The target was a DUF4254 domain-containing protein from Nocardia.

Target sequence: MGPYGATVVVGISDGRGPFLSPEVLLCAIQGHLDSDAPMARWARQLSCLYRDWITDPAAGQRIREQIGDVIAAIDAWVCGQLPRPLPGVPRGTDSVGGVIARVAEAWACANWALHDLDDAVQRHRAWDHLAEMSEGYEDLVRMVMDGLIILPKSWPGIGWPCIEATACAGPRRRGEA

Starting minibinder: GEKEKQEMKGVYRTLLDMFQERLDALQKDYKDFLASGNKINPEEQKQSYLERIDRAQKMIDKYKAKIAQ

Structure prediction before any mutation:
Amino acid sequence: MGPYGATVVVGISDGRGPFLSPEVLLCAIQGHLDSDAPMARWARQLSCLYRDWITDPAAGQRIREQIGDVIAAIDAWVCGQLPRPLPGVPRGTDSVGGVIARVAEAWACANWALHDLDDAVQRHRAWDHLAEMSEGYEDLVRMVMDGLIILPKSWPGIGWPCIEATACAGPRRRGEA
Amino acid sequence: GEKEKQEMKGVYRTLLDMFQERLDALQKDYKDFLASGNKINPEEQKQSYLERIDRAQKMIDKYKAKIAQ
């Protein structure tokens, strides 16, 4: 497979604080980035989870929970690293981790469409959408780092009281054998 | 090395193709907007289309340059 056949090492720091550039994020999502950066590992994990979901829809509820855990980890990690918002700025509805997950999902869908979907129109739509998500990610990161938008923390979903209580109660992570 | 450079060119080719799809979609949408006679904030919408088209073109130019290195 052409676009997935390599690991690349890219330069660090471009003034985005904890965020990767769109190019580096997409490299990490594709598995082409050899990096110890936590964001790169989480982005790769998210793309693999969405690929697994596409491959095995019956595992969808378990995979959705795992995606939620990664989103929460991203949000917790970035929380102390973001600039203070300016007064009166607008609020978004997706957390940082949620935005990363949507880019990873768009990639997984575009990749699936490239290799497995026999429908050129839908394949073009998936790739256009991925480009749109990449642009939106870049804009949102800029706004966050300039203090021009406030993003919410992640929310576990409908089962929120049970999920949070379970995560806090045990000495080990849920899912470890 | 030369191997990593060639692999990175593959990534840049993918990104170039991605933004070409975006540019084509934006140009079609702009053409449809102009033909529609839409009167809701028409100058703001026109400016928004032109900015998004310009941005997609700049991304294309960027990745062409990266491939040429």
């Amino acid at each position: 497979m052409g676009p997935y056949g390599a690991t690349v090492v890219v330069g660090i720091s471009d003034g985005r604080g904890p965020f990767l550039s769109p190019e580096v994020l997409l490299c990490a999502i594709q598995g082409h980035l050899d990096s110890d950066a936590p964001m790169a590992r989480w982005a790769r994990q998210l793309s693999c989870l969405y690929r697994d979901w596409i491959t095995d829809p019956a595992a969808g509820q378990r995979i959705r929970e795992q995606i939620g855990d990664v989103i929460a980890a991203i949000d917790a990690w970035v929380c102390g690293q973001l600039p203070r918002p300016l007064p009166g700025v607008p609020r978004g509805t997706d957390s940082v981790g949620g935005v990363i997950a949507r880019v990873a999902e768009a990639w997984a869908c575009a990749n699936w469409a490239l290799h497995d979907l026999d429908d050129a129109v839908q394949r073009h739509r998936a790739w256009d959408h991925l480009a749109e998500m990449s642009e939106g990610y870049e804009d949102l990161v800029r706004m966050v780092m300039d203090g021009l938008i406030i993003l919410p923390k992640s929310w576990p979903g409908i089962g929120w009281p049970c999920i949070e209580a379970t995560a806090c109660a045990g000495p080990r992570r849920r899912g470890e054998a | 090395g030369e191997k990593e450079k060639q692999e990175m060119k593959g990534v840049y080719r993918t990104l170039l193709d991605m933004f070409q799809e975006r540019l084509d979609a934006l140009q079609k949408d702009y053409k449809d907007f102009l033909a529609s006679g839409n009167k809701i904030n028409p100058e703001e919408q026109k400016q928004s289309y032109l900015e998004r088209i310009d941005r997609a073109q700049k991304m294309i130019d960027k990745y062409k340059a990266k491939i040429a290195q």

Every structure and every effect on binding described here came from computational prediction, and none was measured.

The first mutant changed the binder's aspartate 17 to alanine and glutamate 21 to alanine. Asp17 had no consistent partner, while Glu21 lay against the target's His124 and hydrogen-bonded to it. The pair was predicted to strengthen binding, and this mutant became the incumbent, the design to beat and to build on. Both alanines touched the target's Trp127, and Ala21 also met its His124 and Asp128. The binder's Asp24 took over the hydrogen bond, and its Thr14 reached the target's Trp107. Trimming two acidic side chains probably let the helix settle against the tryptophan ring.

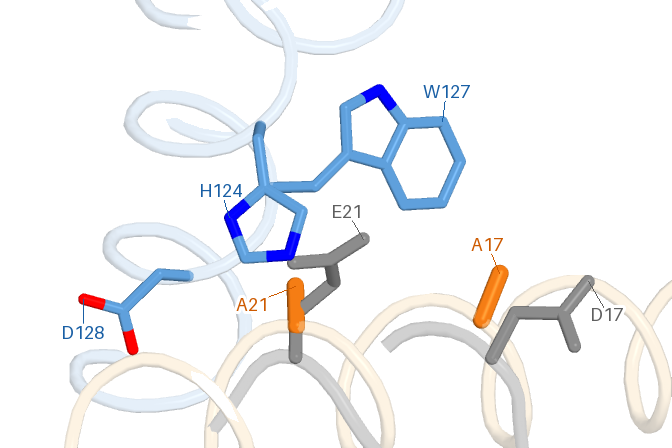
Aspartate 17 to alanine and glutamate 21 to alanine, with old side chains gray, new ones orange, and the target's His124, Trp127 and Asp128 blue. Dashes in these pictures mark polar contacts in a single prediction; the text follows the consensus of the predictions, so the two can differ.

Next came phenylalanine 19 to isoleucine with alanine 56 to arginine. Phe19, on the binder's first helix, had rested on the target's Ala131 and Glu135, and Ala56, on the second, only grazed that glutamate. This mutant ranked far lower. It could not be placed reliably on the target, so there were no contacts to say whether the lost ring or the added bulk and charge was responsible.

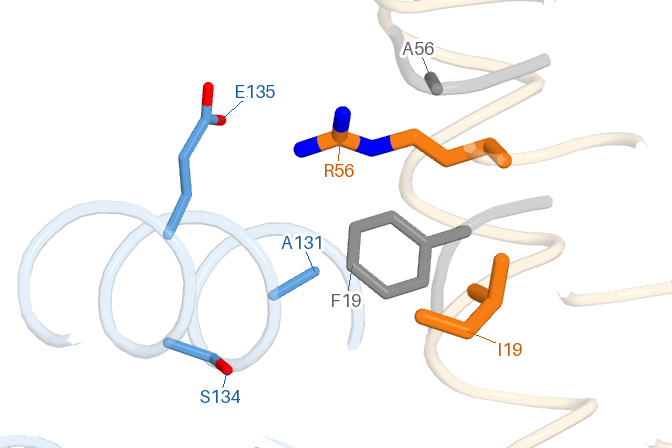
Phenylalanine 19 to isoleucine and alanine 56 to arginine, with the target's Ala131, Ser134 and Glu135.

Alanine 25 to asparagine altered a residue that sat against the target's Asp128. The mutation was predicted to be harmless, but brought no gain and was not kept. Asn25 preserved the contact and added a hydrogen bond to the same aspartate, perhaps earning only enough to repay the cost of taking both polar groups out of water.

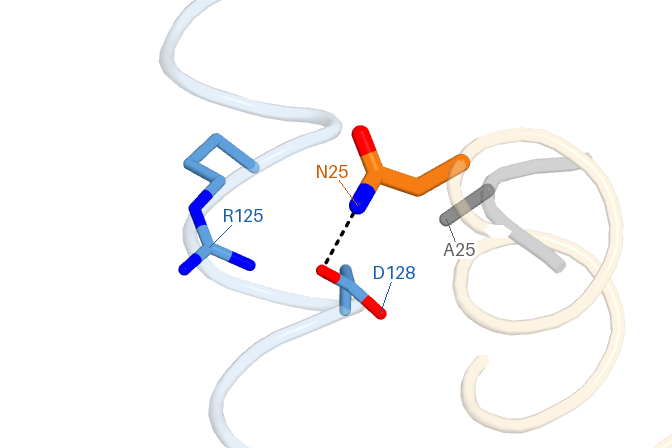
Alanine 25 to asparagine, beside the target's Arg125 and Asp128.

Alanine 25 to glycine was then paired with arginine 55 to asparagine. Ala25 had touched the target's Asp128, while Arg55 lay along its Glu135 and formed salt bridges with its Glu138 and Asp139. Binding was predicted to weaken greatly, and no dependable binding geometry emerged. Glycine tends to loosen a helix, and asparagine lacks the charge and reach suited to that acidic patch, so either could have contributed.

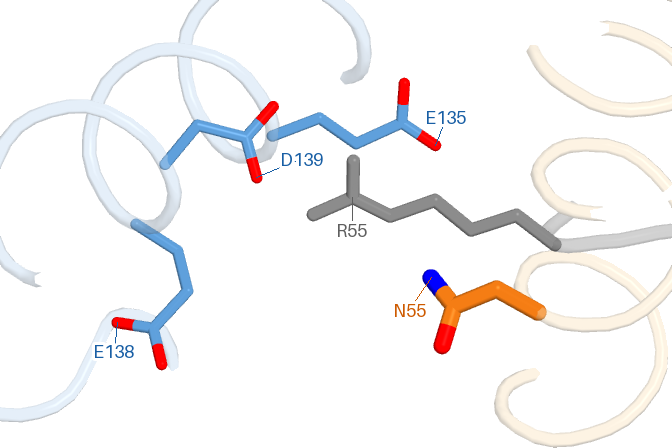
Arginine 55 to asparagine, with the target's Glu135, Glu138 and Asp139.

Threonine 14 to tyrosine replaced a small residue lodged among the target's Gln30, Trp107 and Trp127. It ranked lower than the incumbent. Tyr14 kept Trp127 and reached the target's Leu114, but gave up the other two partners, suggesting that the ring was too large for the niche threonine had occupied.

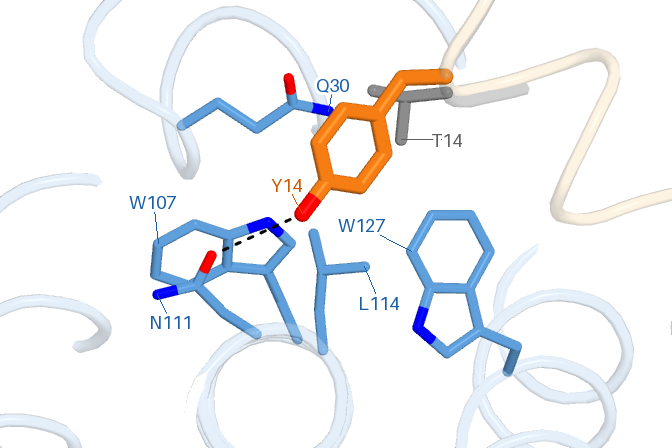
Threonine 14 to tyrosine, among the target's Gln30, Trp107, Leu114 and Trp127.

Another mutant combined alanine 21 to asparagine with alanine 25 to lysine. Both alanines had touched the target's Asp128, and Ala21 its His124 and Trp127 as well. Together the mutations were predicted to be harmful. Asn21 hydrogen-bonded to the backbone of His124 but left Trp127 and Asp128, and Lys25 met Asp128 without forming a salt bridge. The binder's Arg22 also lost its bridge to the target's Glu132. The longer side chains may have nudged the helix out of its close fit.

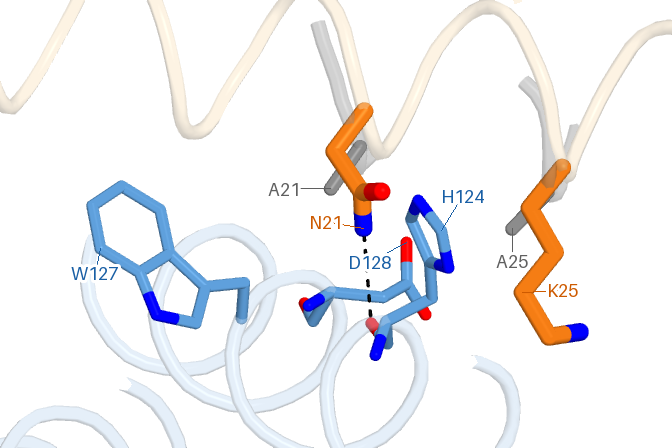
Alanine 21 to asparagine and alanine 25 to lysine, facing the target's His124, Trp127 and Asp128.

Threonine 14 to asparagine came with alanine 21 to threonine. The old residues shared the target's Trp127, with Thr14 also touching its Gln30 and Trp107, and Ala21 its His124 and Asp128. The mutant ranked lower. Asn14 hydrogen-bonded to Gln30 but lost Trp107, possibly for want of threonine's methyl group. Thr21 kept alanine's partners, although the binder's Asp24 came away from His124, so this comparison alone could not assign the blame.

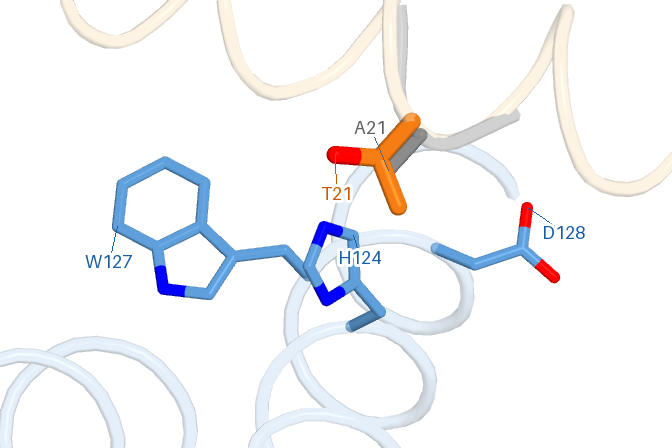
Alanine 21 to threonine, against the target's His124, Trp127 and Asp128.

The next pair was arginine 22 to lysine and glutamine 45 to leucine. Arg22 had formed salt bridges with the target's Asp128, Glu132 and Glu135, whereas Gln45 made no lasting contact. These mutations were predicted to weaken binding. The binder shifted, leaving Lys22 against the target's Trp127 with none of those bridges, and Leu45 stayed out of the interface. Lysine's single amino group probably could not span the acids as arginine's broad guanidinium group had.

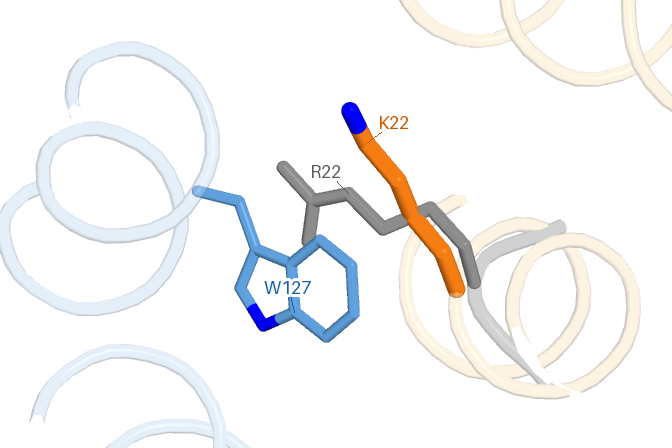
Arginine 22 to lysine near the target's Trp127, with the old binder superimposed on the new pose.

Valine 11 to phenylalanine was tried with alanine 17 to leucine. Val11 had touched the target's Cys27 and His32, and Ala17 its Trp127. This mutant ranked far higher and became the incumbent. Phe11 kept valine's partners and extended to the target's Glu23, Leu26 and Gln30, while Leu17 spanned its Leu114 and Trp127. The binder's Thr14 gained a hydrogen bond to Gln30, though its Phe19 lost contact. Both larger side chains plausibly buried surface that had been left uncovered, but their shares could not be separated.

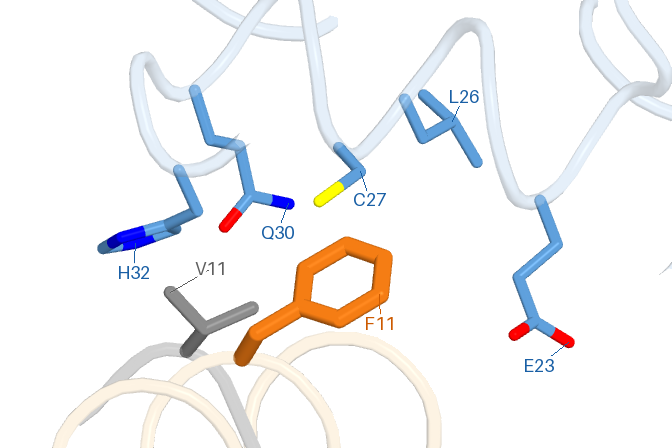
Valine 11 to phenylalanine, among the target's Glu23, Leu26, Cys27, Gln30 and His32.

On that background, phenylalanine 11 to tryptophan was combined with lysine 58 to phenylalanine. Phe11 had occupied the site formed by the target's Glu23, Leu26, Cys27, Gln30 and His32, and Lys58 had no regular partner. The combination was predicted to be very harmful. Phe58 found the target's Val9, but Trp11 lost Leu26, and the hydrogen bonds from the binder's Glu7 to His32 and Thr14 to Gln30 disappeared. The larger ring may have fitted poorly and disturbed its neighbours.

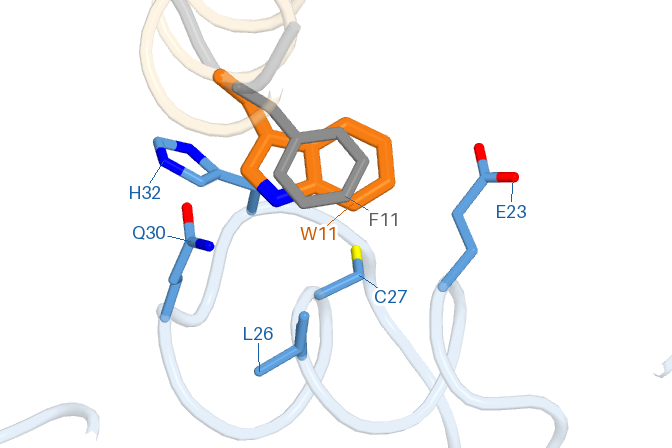
Phenylalanine 11 to tryptophan, with the target's Glu23, Leu26, Cys27, Gln30 and His32.

Tyrosine 12 to histidine accompanied another try of alanine 21 to asparagine. Tyr12 had only brushed the target's Glu23, while Ala21 sat on its His124, Trp127 and Asp128. Predicted binding weakened. His12 remained marginal, and Asn21 kept alanine's contacts while hydrogen-bonding to His124 in place of the binder's Asp24. As in the earlier Asn21 mutant, the binder's Arg22 lost its bridge to the target's Glu132, hinting that asparagine here unsettled the nearby charge pairing.

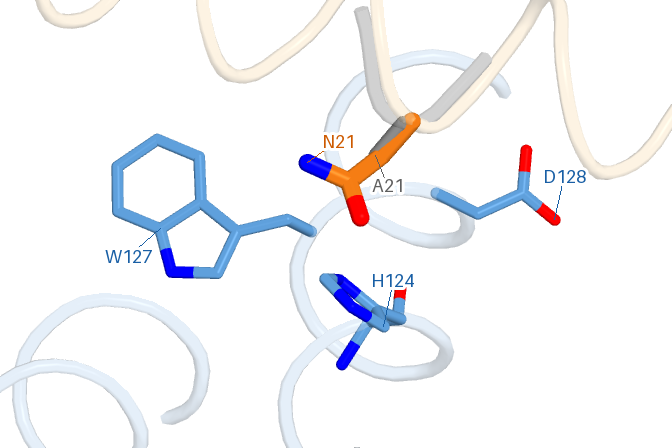
Alanine 21 to asparagine, beside the target's His124, Trp127 and Asp128.

Then came glutamate 7 to asparagine and phenylalanine 11 to histidine. Glu7 had hydrogen-bonded to the target's His32, a loop residue in the site that held Phe11. The mutant ranked far below the incumbent. Asn7 still touched His32 but lost the bond. His11 hydrogen-bonded to the target's Gln30 and the backbone of its Glu23, yet no longer reached His32, and the binder's Leu15 left the target's Leu26. New polar bonds apparently could not make up for the lost nonpolar packing, the lost Glu7 bond, or both.

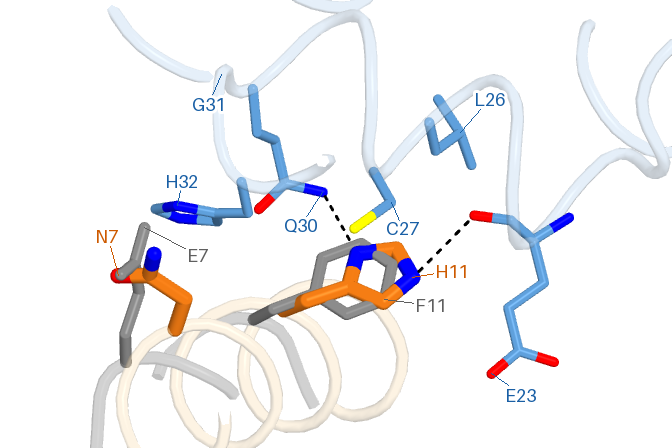
Glutamate 7 to asparagine and phenylalanine 11 to histidine, with the target's Glu23, Leu26, Cys27, Gln30 and His32.

Leucine 17 to aspartate was joined by alanine 25 to lysine. Leu17 had covered the target's Leu114 and Trp127, and Ala25 had met its Asp128. The pair was predicted to weaken binding sharply. Asp17 held no stable contact, Lys25 again made no salt bridge, and the binder's Thr14 lost its hydrogen bond to the target's Gln30. A short, charged residue facing a hydrophobic patch was the likeliest cause, though lysine may have added to it.

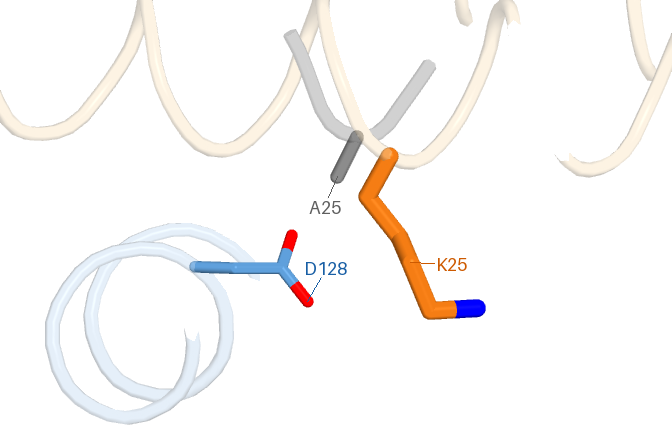
Alanine 25 to lysine, next to the target's Asp128.

Methionine 18 to alanine shortened a side chain that had touched the target's Leu26, Trp127, Leu130 and Ala131. The mutation was predicted to be helpful and was carried into a new incumbent. Ala18 retained only Trp127 and Ala131, but the binder's Phe19 returned to the target's Ala131 and Glu135, and its Arg55 hydrogen-bonded to that glutamate's backbone. For all its contacts, methionine may have propped the two surfaces apart.

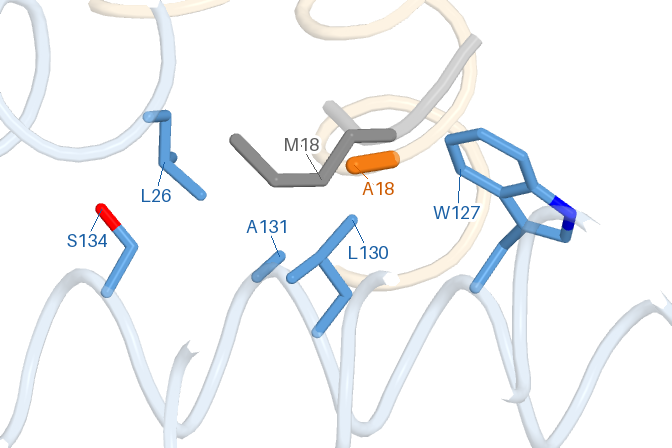
Methionine 18 to alanine, among the target's Leu26, Trp127, Leu130, Ala131 and Ser134.

The following mutant carried leucine 17 to methionine and arginine 22 to lysine. Leu17 had lain on the target's Leu114 and Trp127, and Arg22 had bridged its Asp128, Glu132 and Glu135. It ranked much lower. Met17 kept leucine's partners, whereas Lys22 held Asp128 and Glu132 but missed Glu135. A new bridge from the binder's Arg52 to Glu132 did not compensate. This pointed again to a need for arginine's reach, although methionine's flexibility could also have been costly.

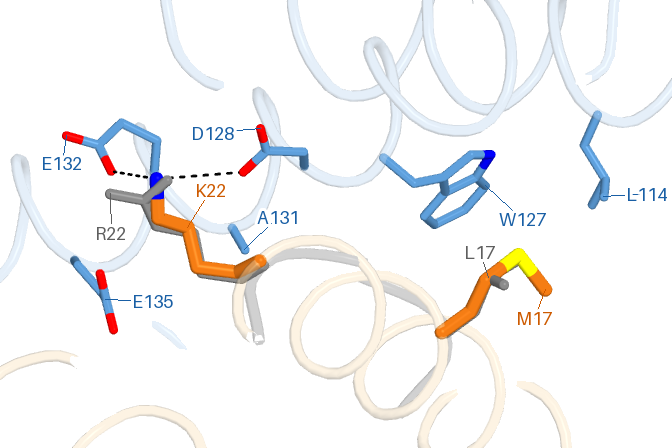
Leucine 17 to methionine and arginine 22 to lysine, with the target's Leu114, Trp127, Asp128, Glu132 and Glu135.

Alanine 21 to threonine was next made alone, at the position facing the target's His124, Trp127 and Asp128. It ranked about level with the incumbent, which stayed in place. Thr21 kept those contacts, the binder's Ala18 gained the target's Leu130, and its Asp24 let go of His124. Threonine seemed compact enough to fit, which suggested that Asn14 had been the problem in the earlier pairing, albeit on a different background.

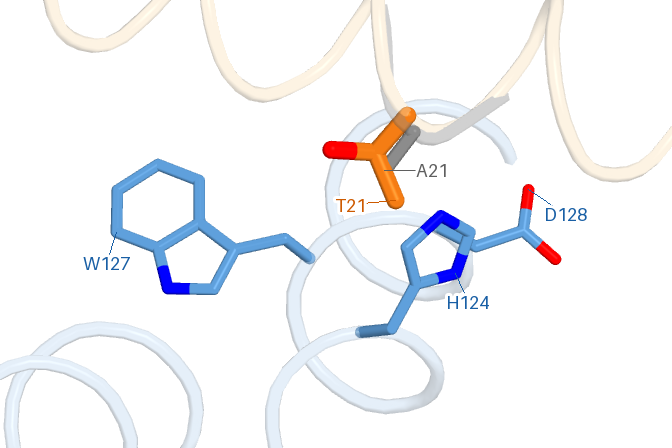
Alanine 21 to threonine, facing the target's His124, Trp127 and Asp128.

Lysine 62 to tyrosine changed a second-helix residue that had formed a salt bridge with the target's Glu23. This was predicted to be harmful. Tyr62 offered the glutamate a hydrogen bond instead, and the binder's Ala25 lost touch with the target's Asp128. A neutral hydroxyl was probably a poorer partner for the acid than a positive charge.

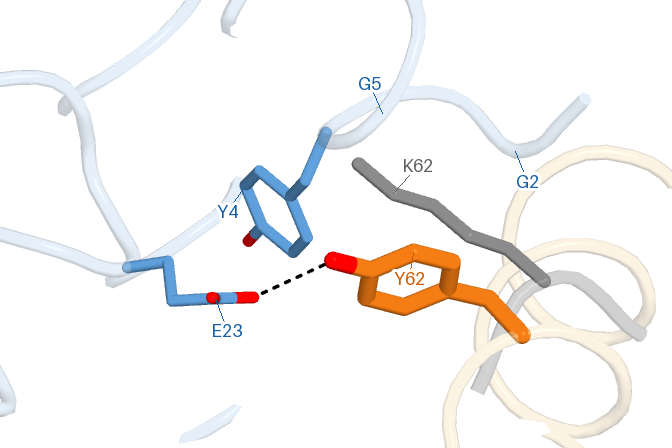
Lysine 62 to tyrosine, with the target's Gly2, Tyr4, Gly5 and Glu23.

Aspartate 24 to tyrosine replaced a residue that had leaned on the target's His124 and hydrogen-bonded to it. The swap was predicted to be harmless, without improving on the incumbent, and was not retained. Tyr24 lay against the histidine with no hydrogen bond, so that bond seemed dispensable, as it had with threonine at position 21.

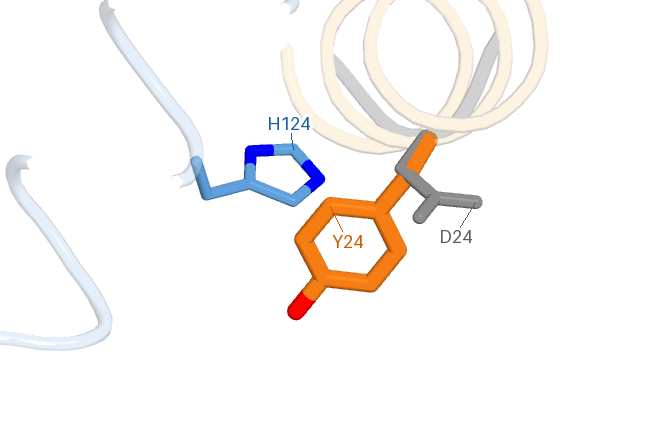
Aspartate 24 to tyrosine, beside the target's His124.

The best design overall differed from the start by valine 11 to phenylalanine, aspartate 17 to leucine, methionine 18 to alanine and glutamate 21 to alanine. It ranked far higher than the starting design, and its interface was predicted with confidence.

Final sequence: GEKEKQEMKGFYRTLLLAFQARLDALQKDYKDFLASGNKINPEEQKQSYLERIDRAQKMIDKYKAKIAQ

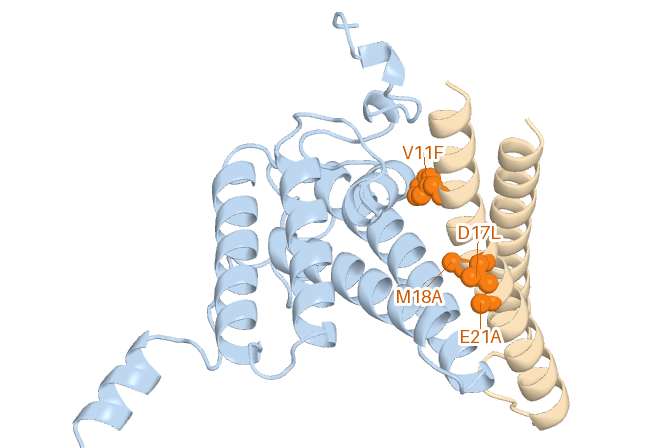
The whole final complex, with the target pale blue, the binder pale orange and the side chains that differ from the start as orange spheres.

Taken together, the predictions favored a first helix whose side chains were sized to the target's surface. That meant phenylalanine at binder position 11, against the target's Leu26, Cys27 and His32, and leucine at 17, over its Leu114 and Trp127. Around that tryptophan they favored small binder residues: threonine at 14, alanine at 18, and alanine or threonine at 21. For the target's acids they favored positive partners, with the binder's Arg22 facing Asp128, Glu132 and Glu135, its Lys62 facing Glu23 and, less certainly, its Arg55 facing Glu138 and Asp139. Tyrosine at 24 and asparagine at 25 were tolerated.

The clearest things to avoid, each tested alone, were tyrosine at binder position 14 or 62 and methionine at 18. Paired mutations also cast doubt on tryptophan or histidine at 11, aspartate at 17, asparagine at 14 or 21, and lysine at 22 or 25. Across the series, the predictions favored close nonpolar fit and matched charges over extra hydrogen bonds.